Q: An arginine sits among acidic side chains in this site on M1-340, a protein from Bacillales. How does a 68-residue minibinder fit around it?

The target sequence is: MDYELFLLSNVGINSLGEMMERFTTEYANKKASLSCNDEEIVIGSELFSLALEIEDISDIAFVRNHYNLDVNVCIRIQLFGNTFHQGLELLFKIMGRLIRHIDGNLLFLEDGSAQLLRIEDGQLIVNNTLDQYQTKYLTTSLLSLLDRPYIEKELSN

The starting binder is: SREARAEAKSAAQQAYLEMLKANGKSEDIYNALFYDRGYDIEADPEEFQSYYRDYRQIIRAKLRPLRQ

The predicted pose of the binder on its target:
Amino acid sequence: MDYELFLLSNVGINSLGEMMERFTTEYANKKASLSCNDEEIVIGSELFSLALEIEDISDIAFVRNHYNLDVNVCIRIQLFGNTFHQGLELLFKIMGRLIRHIDGNLLFLEDGSAQLLRIEDGQLIVNNTLDQYQTKYLTTSLLSLLDRPYIEKELSN
Amino acid sequence: SREARAEAKSAAQQAYLEMLKANGKSEDIYNALFYDRGYDIEADPEEFQSYYRDYRQIIRAKLRPLRQ
Repeated sequence: MDYELFLLSNVGINSLGEMMERFTTEYANKKASLSCNDEEIVIGSELFSLALEIEDISDIAFVRNHYNLDVNVCIRIQLFGNTFHQGLELLFKIMGRLIRHIDGNLLFLEDGSAQLLRIEDGQLIVNNTLDQYQTKYLTTSLLSLLDRPYIEKELSN
Repeated sequence: SREARAEAKSAAQQAYLEMLKANGKSEDIYNALFYDRGYDIEADPEEFQSYYRDYRQIIRAKLRPLRQ
């Protein structure tokens, strides 16, 4: 499954990458990989791949203009299909820890188009007009891993 | 549109499968990466990242025109 996580972060991209590697290692109880080049920082585990974009930031403008949300970081996320549910739980634990540290805007997109959740003006909003497949996995149990109060609203594509 | 983005994702996954085959890699890697199937992938995060690098480039290229 392909996801994108957009953030408004006041933490530099290298520090953010190190933070996400630490959170991944902690919650997976296994050392995550961290690699860096001029294009991206990649955090890898057996459950997913996270790529913090350095060079190609064109999607930042897209989110600002189309979703009307101020963000400055794009993270590409691939959950591995054979361990999708385990990977999703790990991801939501990491996101919950991340939003407590960054305290900024957030947008979580599925398949490049569906807003699953966003943070705007400090309020976590979960989309309540999801399709049948999204509703099956975005359960109250999964959302509780964010450890953050939320409201439910319609979020357009 | 949502339909156009879904087509871009499908095209990117198909292009990635063709690249795996051209490099002599198992289709089981593709199935484990993109489908919820019981394939026992060896737990080596660095090896999995090498499989993903080209996919990220393919999906970026497919999405870029839709986001202009």

A: Mainly through its third helix. Near that arginine, target R76, the binder's R56, R60, R64 and R67 form salt bridges with acidic residues, while its F48 and Y52 rest against target F80. All structures and outcomes here come from computation, not measurement. Each mutant is built on and compared with the template, the best design so far.

Q: What does K9H+F34S+R60H do?

A: It ranks worse, and cannot be placed reliably on the target. In the template, K9 in helix 1 pairs with target D2 and D111, R60 pairs with target E40 and E53, and F34 in helix 2 grazes target Q78. Histidine is shorter and mostly neutral, so lost salt bridges are a plausible cause, though the swaps cannot be separated.

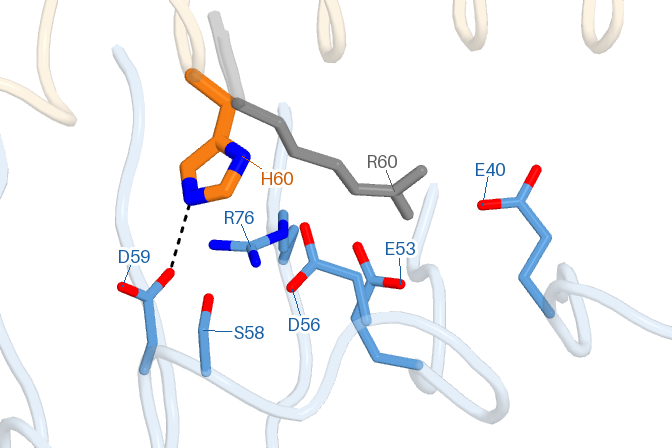
Binder swap R60H, old side chain gray and new orange, with target residues including E40, E53 and R76 in blue. Only one of the repeated predictions is pictured each time, with dashes for its possible hydrogen bonds; the text counts only contacts that most of the models share.

Q: And R67Q?

A: It comes out far behind in the prediction, with no dependable pose. Binder R67, at the end of helix 3, bridges to target E4 and D59, lies against F62 and hydrogen-bonds to the G112 backbone. Glutamine can donate hydrogen bonds, but probably lacks the charge and reach this spot calls for.

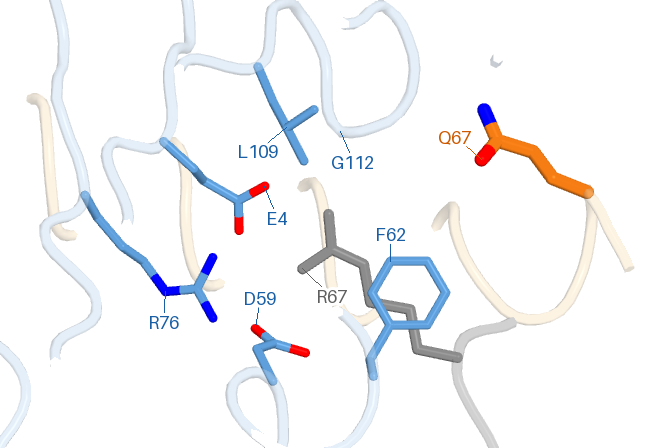
R67Q overlaid on the template's pose, with target E4, D59, F62 and G112.

Q: How about Q49T+R60Y+R67Y?

A: That mutant ranks far worse, and its placement is uncertain. It removes arginines that pair with target acids, and shortens binder Q49, which touches target V42 and G44 and hydrogen-bonds to S49. The damage may be spread along helix 3.

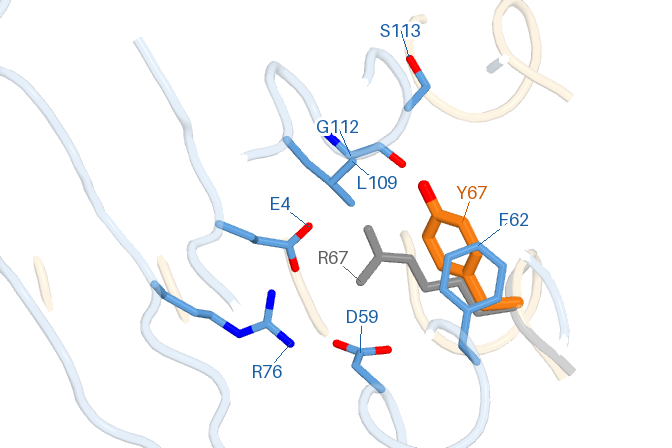
R67Y superimposed on the template's pose, near target E4, D59 and F62.

Q: What happens with I41K?

A: It is predicted to diminish binding, and no clear pose emerges. Binder I41 lies in a loop without a consistent target partner, so the contacts do not explain this result.

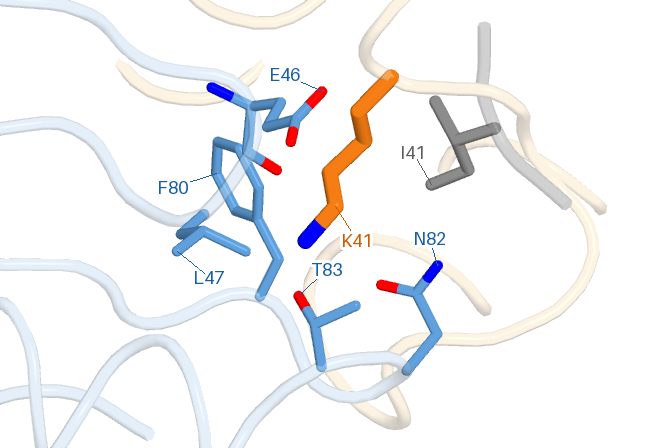
I41K set onto the template's pose, with target E46, F80 and N82.

Q: What about L63N?

A: It ranks far worse, without a reliable placement. Binder L63 only brushes target E4 and R76, which hardly accounts for so large a drop. Asparagine is polar and less suited to helices than leucine, so it may unsettle helix 3 between R60 and R67.

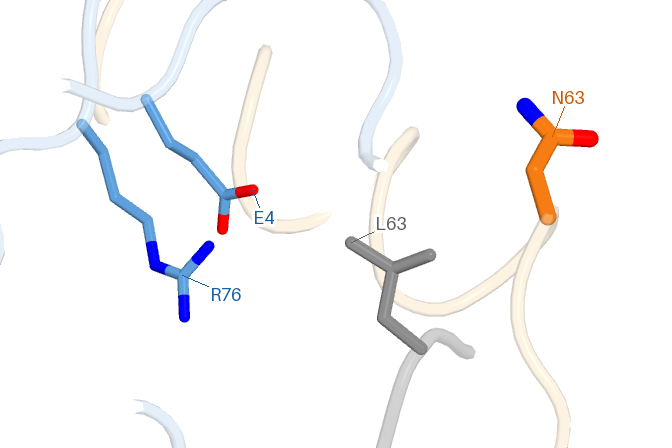
L63N overlaid on the template's pose, beside target E4 and R76.

Q: And R67Y by itself?

A: This swap is predicted to diminish binding sharply, leaving the pose unresolved. It is therefore harmful even without Q49T and R60Y. A ring might suit target F62, but it cannot replace the salt bridges to E4 and D59.

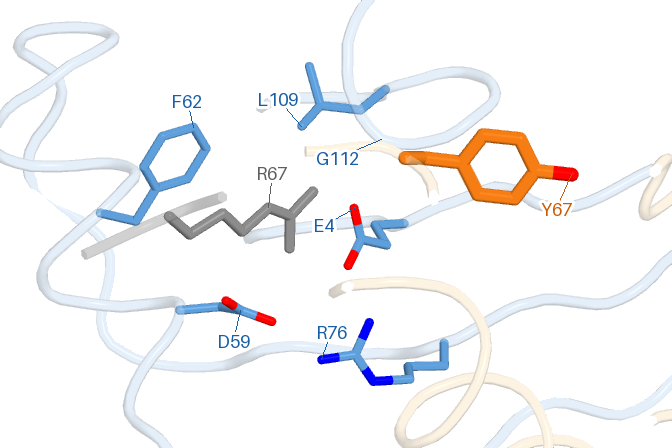
R67Y in the template's pose, among target E4, D59, F62 and R76.

Q: How does R5D+A32S+P45N fare?

A: It falls far behind in the prediction, with no trustworthy pose. Binder R5 lies against target S113, A32 in helix 2 has no steady partner, and P45 in helix 3 skims target S33. An aspartate in helix 1 could be repelled by target D111, but the other swaps may contribute.

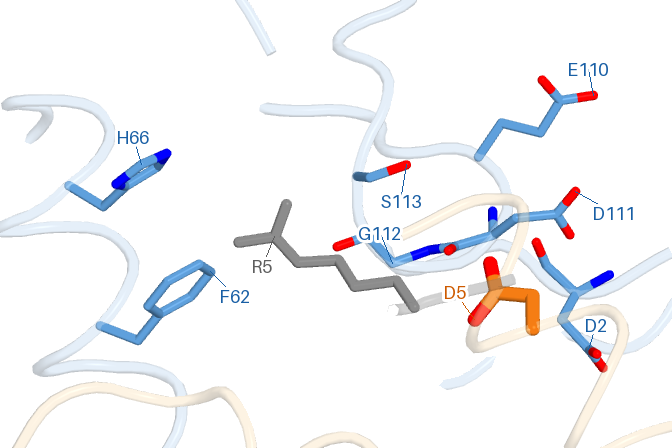
R5D superimposed on the template's pose, with target D111, G112 and S113.

Q: What does Y52A do?

A: It ranks far better and becomes the template. The tyrosine in helix 3 lay against target S49, Q78 and F80, and alanine keeps the F80 contact. Meanwhile binder Q49 gains a hydrogen bond to the backbone of target F48, and binder R53 a salt bridge to target E39. The bulky ring may have kept the helix from settling onto the target's strands.

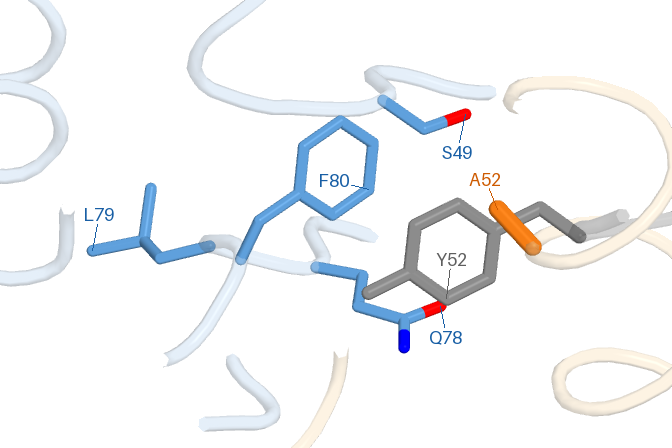
Y52A with target S49, Q78, L79 and F80.

Q: And L63E+R67P?

A: The pair ranks far worse and cannot be positioned with confidence. Proline removes binder R67's salt bridges and tends to break helices, while glutamate replaces a light touch on target R76 with a negative charge near an acidic surface. Either could hurt.

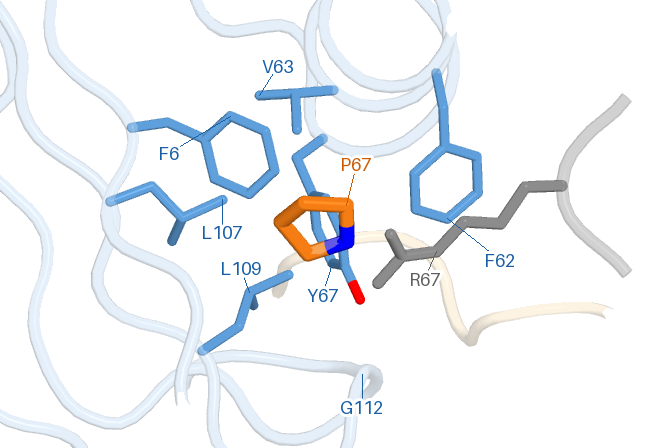
R67P set onto the template's pose, with target F62, L109 and G112.

Q: What about Y35S?

A: It ranks about the same, so the template stays. This binder loop residue hydrogen-bonds to target N82 backbone to backbone, and serine does likewise, which probably explains the tolerance. Binder R53 loses its bridge to target E39 at no evident cost.

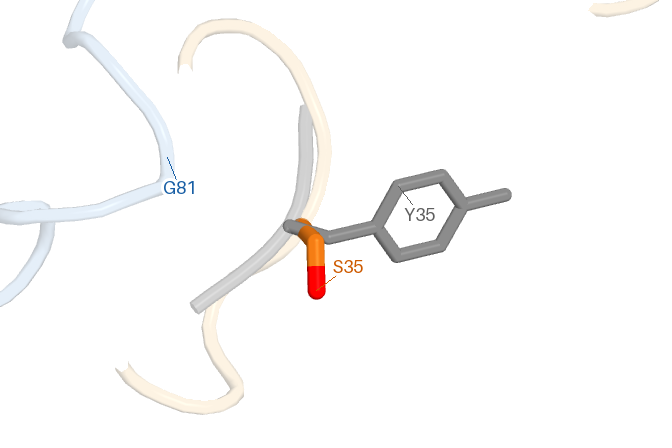
Y35S beside target G81.

Q: How does K9L+R53S+R60K compare?

A: It comes out behind in the prediction. Binder L9 still touches target D111 but cannot pair with its charge. S53 gives up the bridges to target E39 and E40, and K60 keeps target E53 but loses E40. Reduced charge pairing is the likely cause, though no single swap can be blamed.

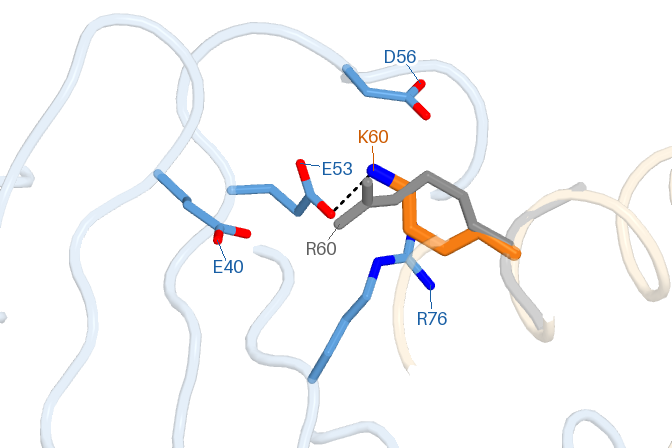
R60K with target E40, E53, D56 and R76.

Q: And R56Y?

A: It is predicted to diminish binding greatly. From the middle of helix 3, R56 bridges to target E40, hydrogen-bonds to S49 and rests on A51 and R76. Tyrosine engages only target R76. Despite new contacts elsewhere, binder A32 also loses its backbone bonds to target G81 and N82, suggesting that the arginine helps seat the whole binder.

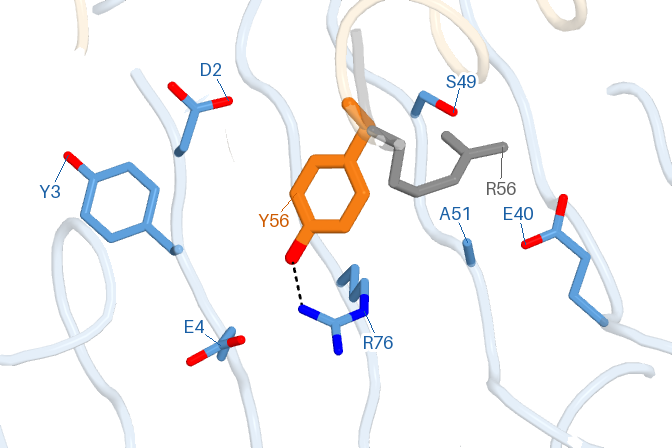
R56Y among target E40, S49, A51 and R76.

Q: What happens with R5K?

A: It ranks worse. In this template, binder R5 touches target S113 and hydrogen-bonds to the G112 backbone. Lysine keeps the charge and the S113 contact, so losing that hydrogen bond with nothing in return probably explains the drop.

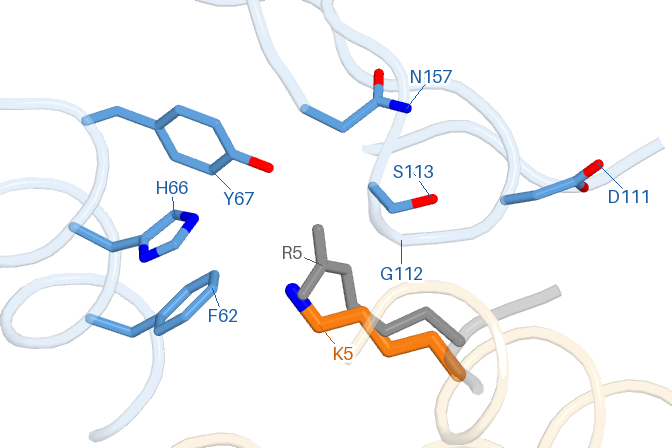
R5K near target D111, G112 and S113.

Q: How about F48V+L63S+R67G?

A: This mutant lands far behind in the prediction, with no settled pose. Valine replaces the ring that meets target F80, glycine removes the side chain bridging to target E4 and D59, and both serine and glycine may loosen helix 3. Their shares of the loss are unknown.

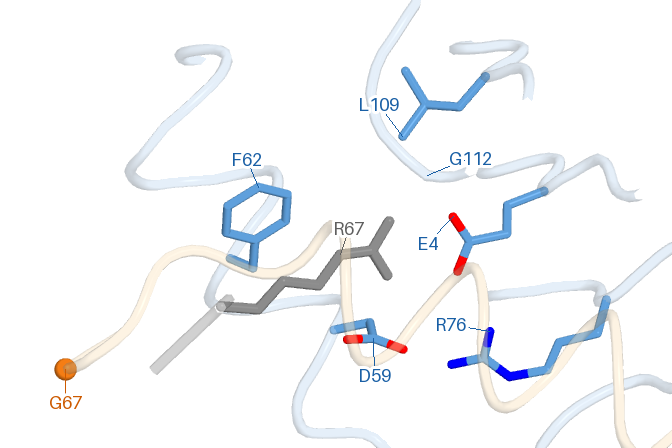
R67G overlaid on the template's pose, with target E4, D59 and F62.

Q: And F34L+R64Q?

A: It ranks far worse. Binder position 34 grazes target G81 either way, but Q64 in helix 3 trades a salt bridge with target D56 for a hydrogen bond to D59. Binder R60 also loses its bridge to target E40, although the binder's loop gains contacts. Weaker charge pairing is plausible, but F34L could matter too.

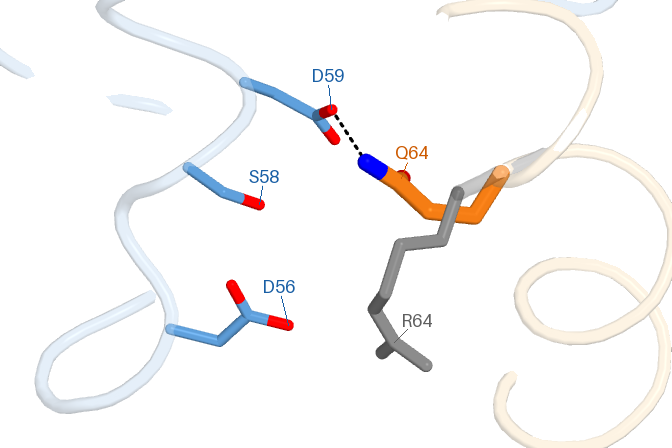
R64Q with target D56, S58 and D59.

Q: What does I59Y+R60K do?

A: It comes out ahead in the prediction, and both swaps join Y52A in the template. Binder I59 scarcely reached target D2, whereas tyrosine lies against it. K60 bridges to target E53 and D56 instead of E40 and E53. Binder K9 gains a bridge to target D2, while R53 loses its bridge to target E39. Fuller packing may help, but neither swap is isolated, and R60K also appeared in a mutant that ranked worse.

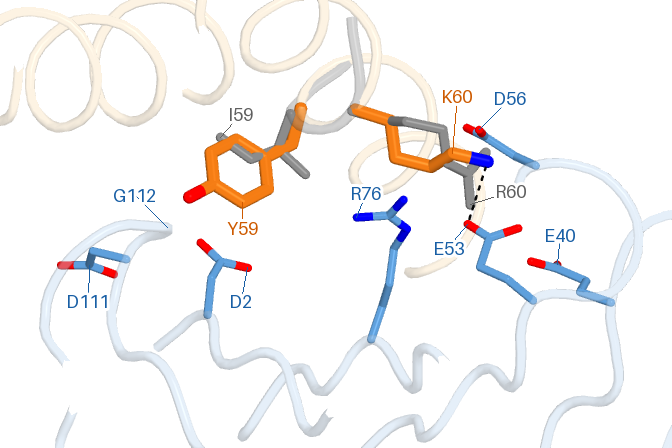
I59Y and R60K with target D2, E40, E53, D56 and R76.

Q: What about R64N?

A: The swap is predicted to diminish binding. Arginine's salt bridge with target D56 gives way to glancing contact with D56 and D59. Asparagine is neutral and probably too short to engage them well.

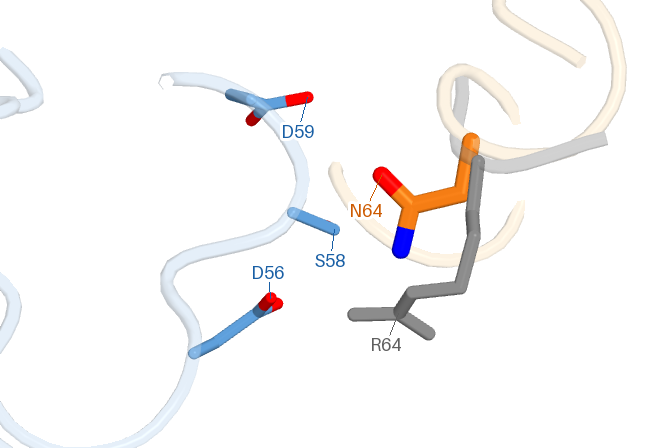
R64N beside target D56, S58 and D59.

Q: And R53Q+R64K?

A: That pair ranks far worse. Binder position 53 only brushes target E40 before and after, but K64 loses hold of target D56 despite keeping its charge. The binder shifts, losing backbone-mediated bonds to target Q78, G81 and N82 while helix 1 picks up contacts. Arginine's reach and broad head may matter at 64, though R53Q could share the blame.

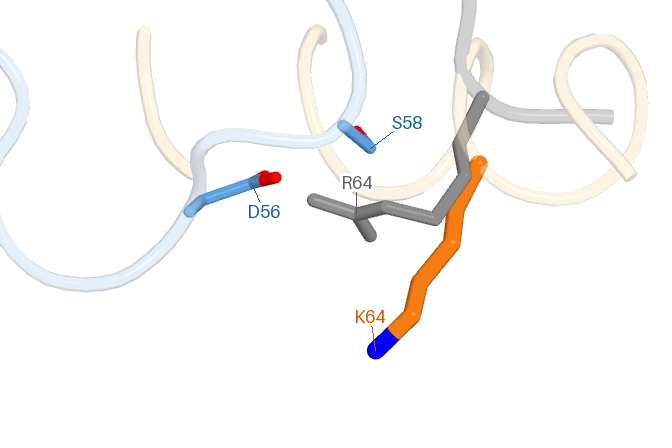
R64K with target D56 and S58.

Q: How does R5A+A6L+R37G fare?

A: It is predicted to boost binding, and all three swaps carry forward. Binder A5 gives up the hydrogen bond to target G112, but L6 now rests on target D111, where alanine had no steady contact. In the loop, G37 turns a faint touch on target N82 into a backbone hydrogen bond, perhaps through glycine's flexibility. Binder R2 also gains a salt bridge to target E110 and hydrogen bonds to its backbone and to S113. Together these gains seem to outweigh the loss.

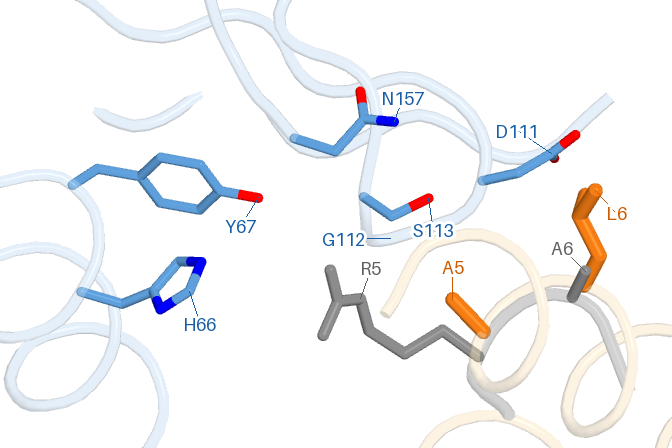
R5A and A6L with target D111, G112, S113 and N157.

Q: Which design is best overall?

A: The one carrying R5A+A6L+R37G+Y52A+I59Y+R60K. It ranks far better than the start, and its interface is predicted with confidence.

Its sequence is: SREAALEAKSAAQQAYLEMLKANGKSEDIYNALFYDGGYDIEADPEEFQSYARDYRQIYKAKLRPLRQ

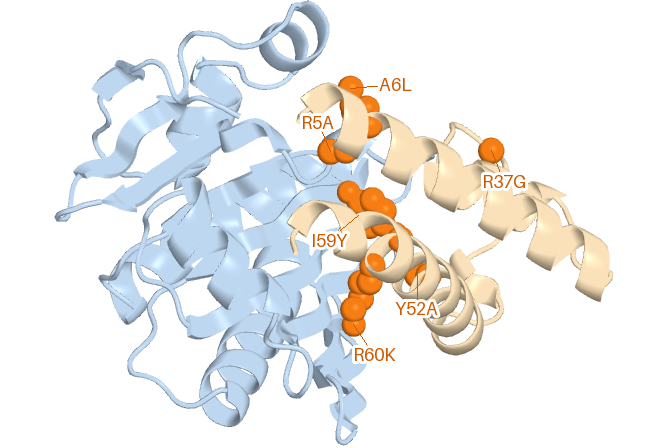
The whole final complex, target pale blue and binder pale orange, with side chains that differ from the start as orange spheres.

Q: So what does this target want from a binder?

A: The predictions favor long, positive side chains along helix 3: R56 for target E40, R64 for target D56, and R67 for target E4 and D59. Position 60 reaches target E53 with either arginine or lysine. They also favor small alanine at 52, with binder F48 beside it on target F80 and binder Q49 hydrogen-bonding to the target's strands.

Around that core, binder R2 and K9 pair with target E110, D2 and D111, and the binder backbone from 32 to 37 holds target G81 and N82. Binder Y59, A5, L6 and G37 are favored as parts of combinations.

The predictions argue against tyrosine at 52 or 56, against shortening or neutralizing the arginines at 64 and 67, and against assuming that lysine can stand in for arginine. They also favor keeping the binder's hydrophobic I41 and L63, since a residue with little target contact is not necessarily free to change.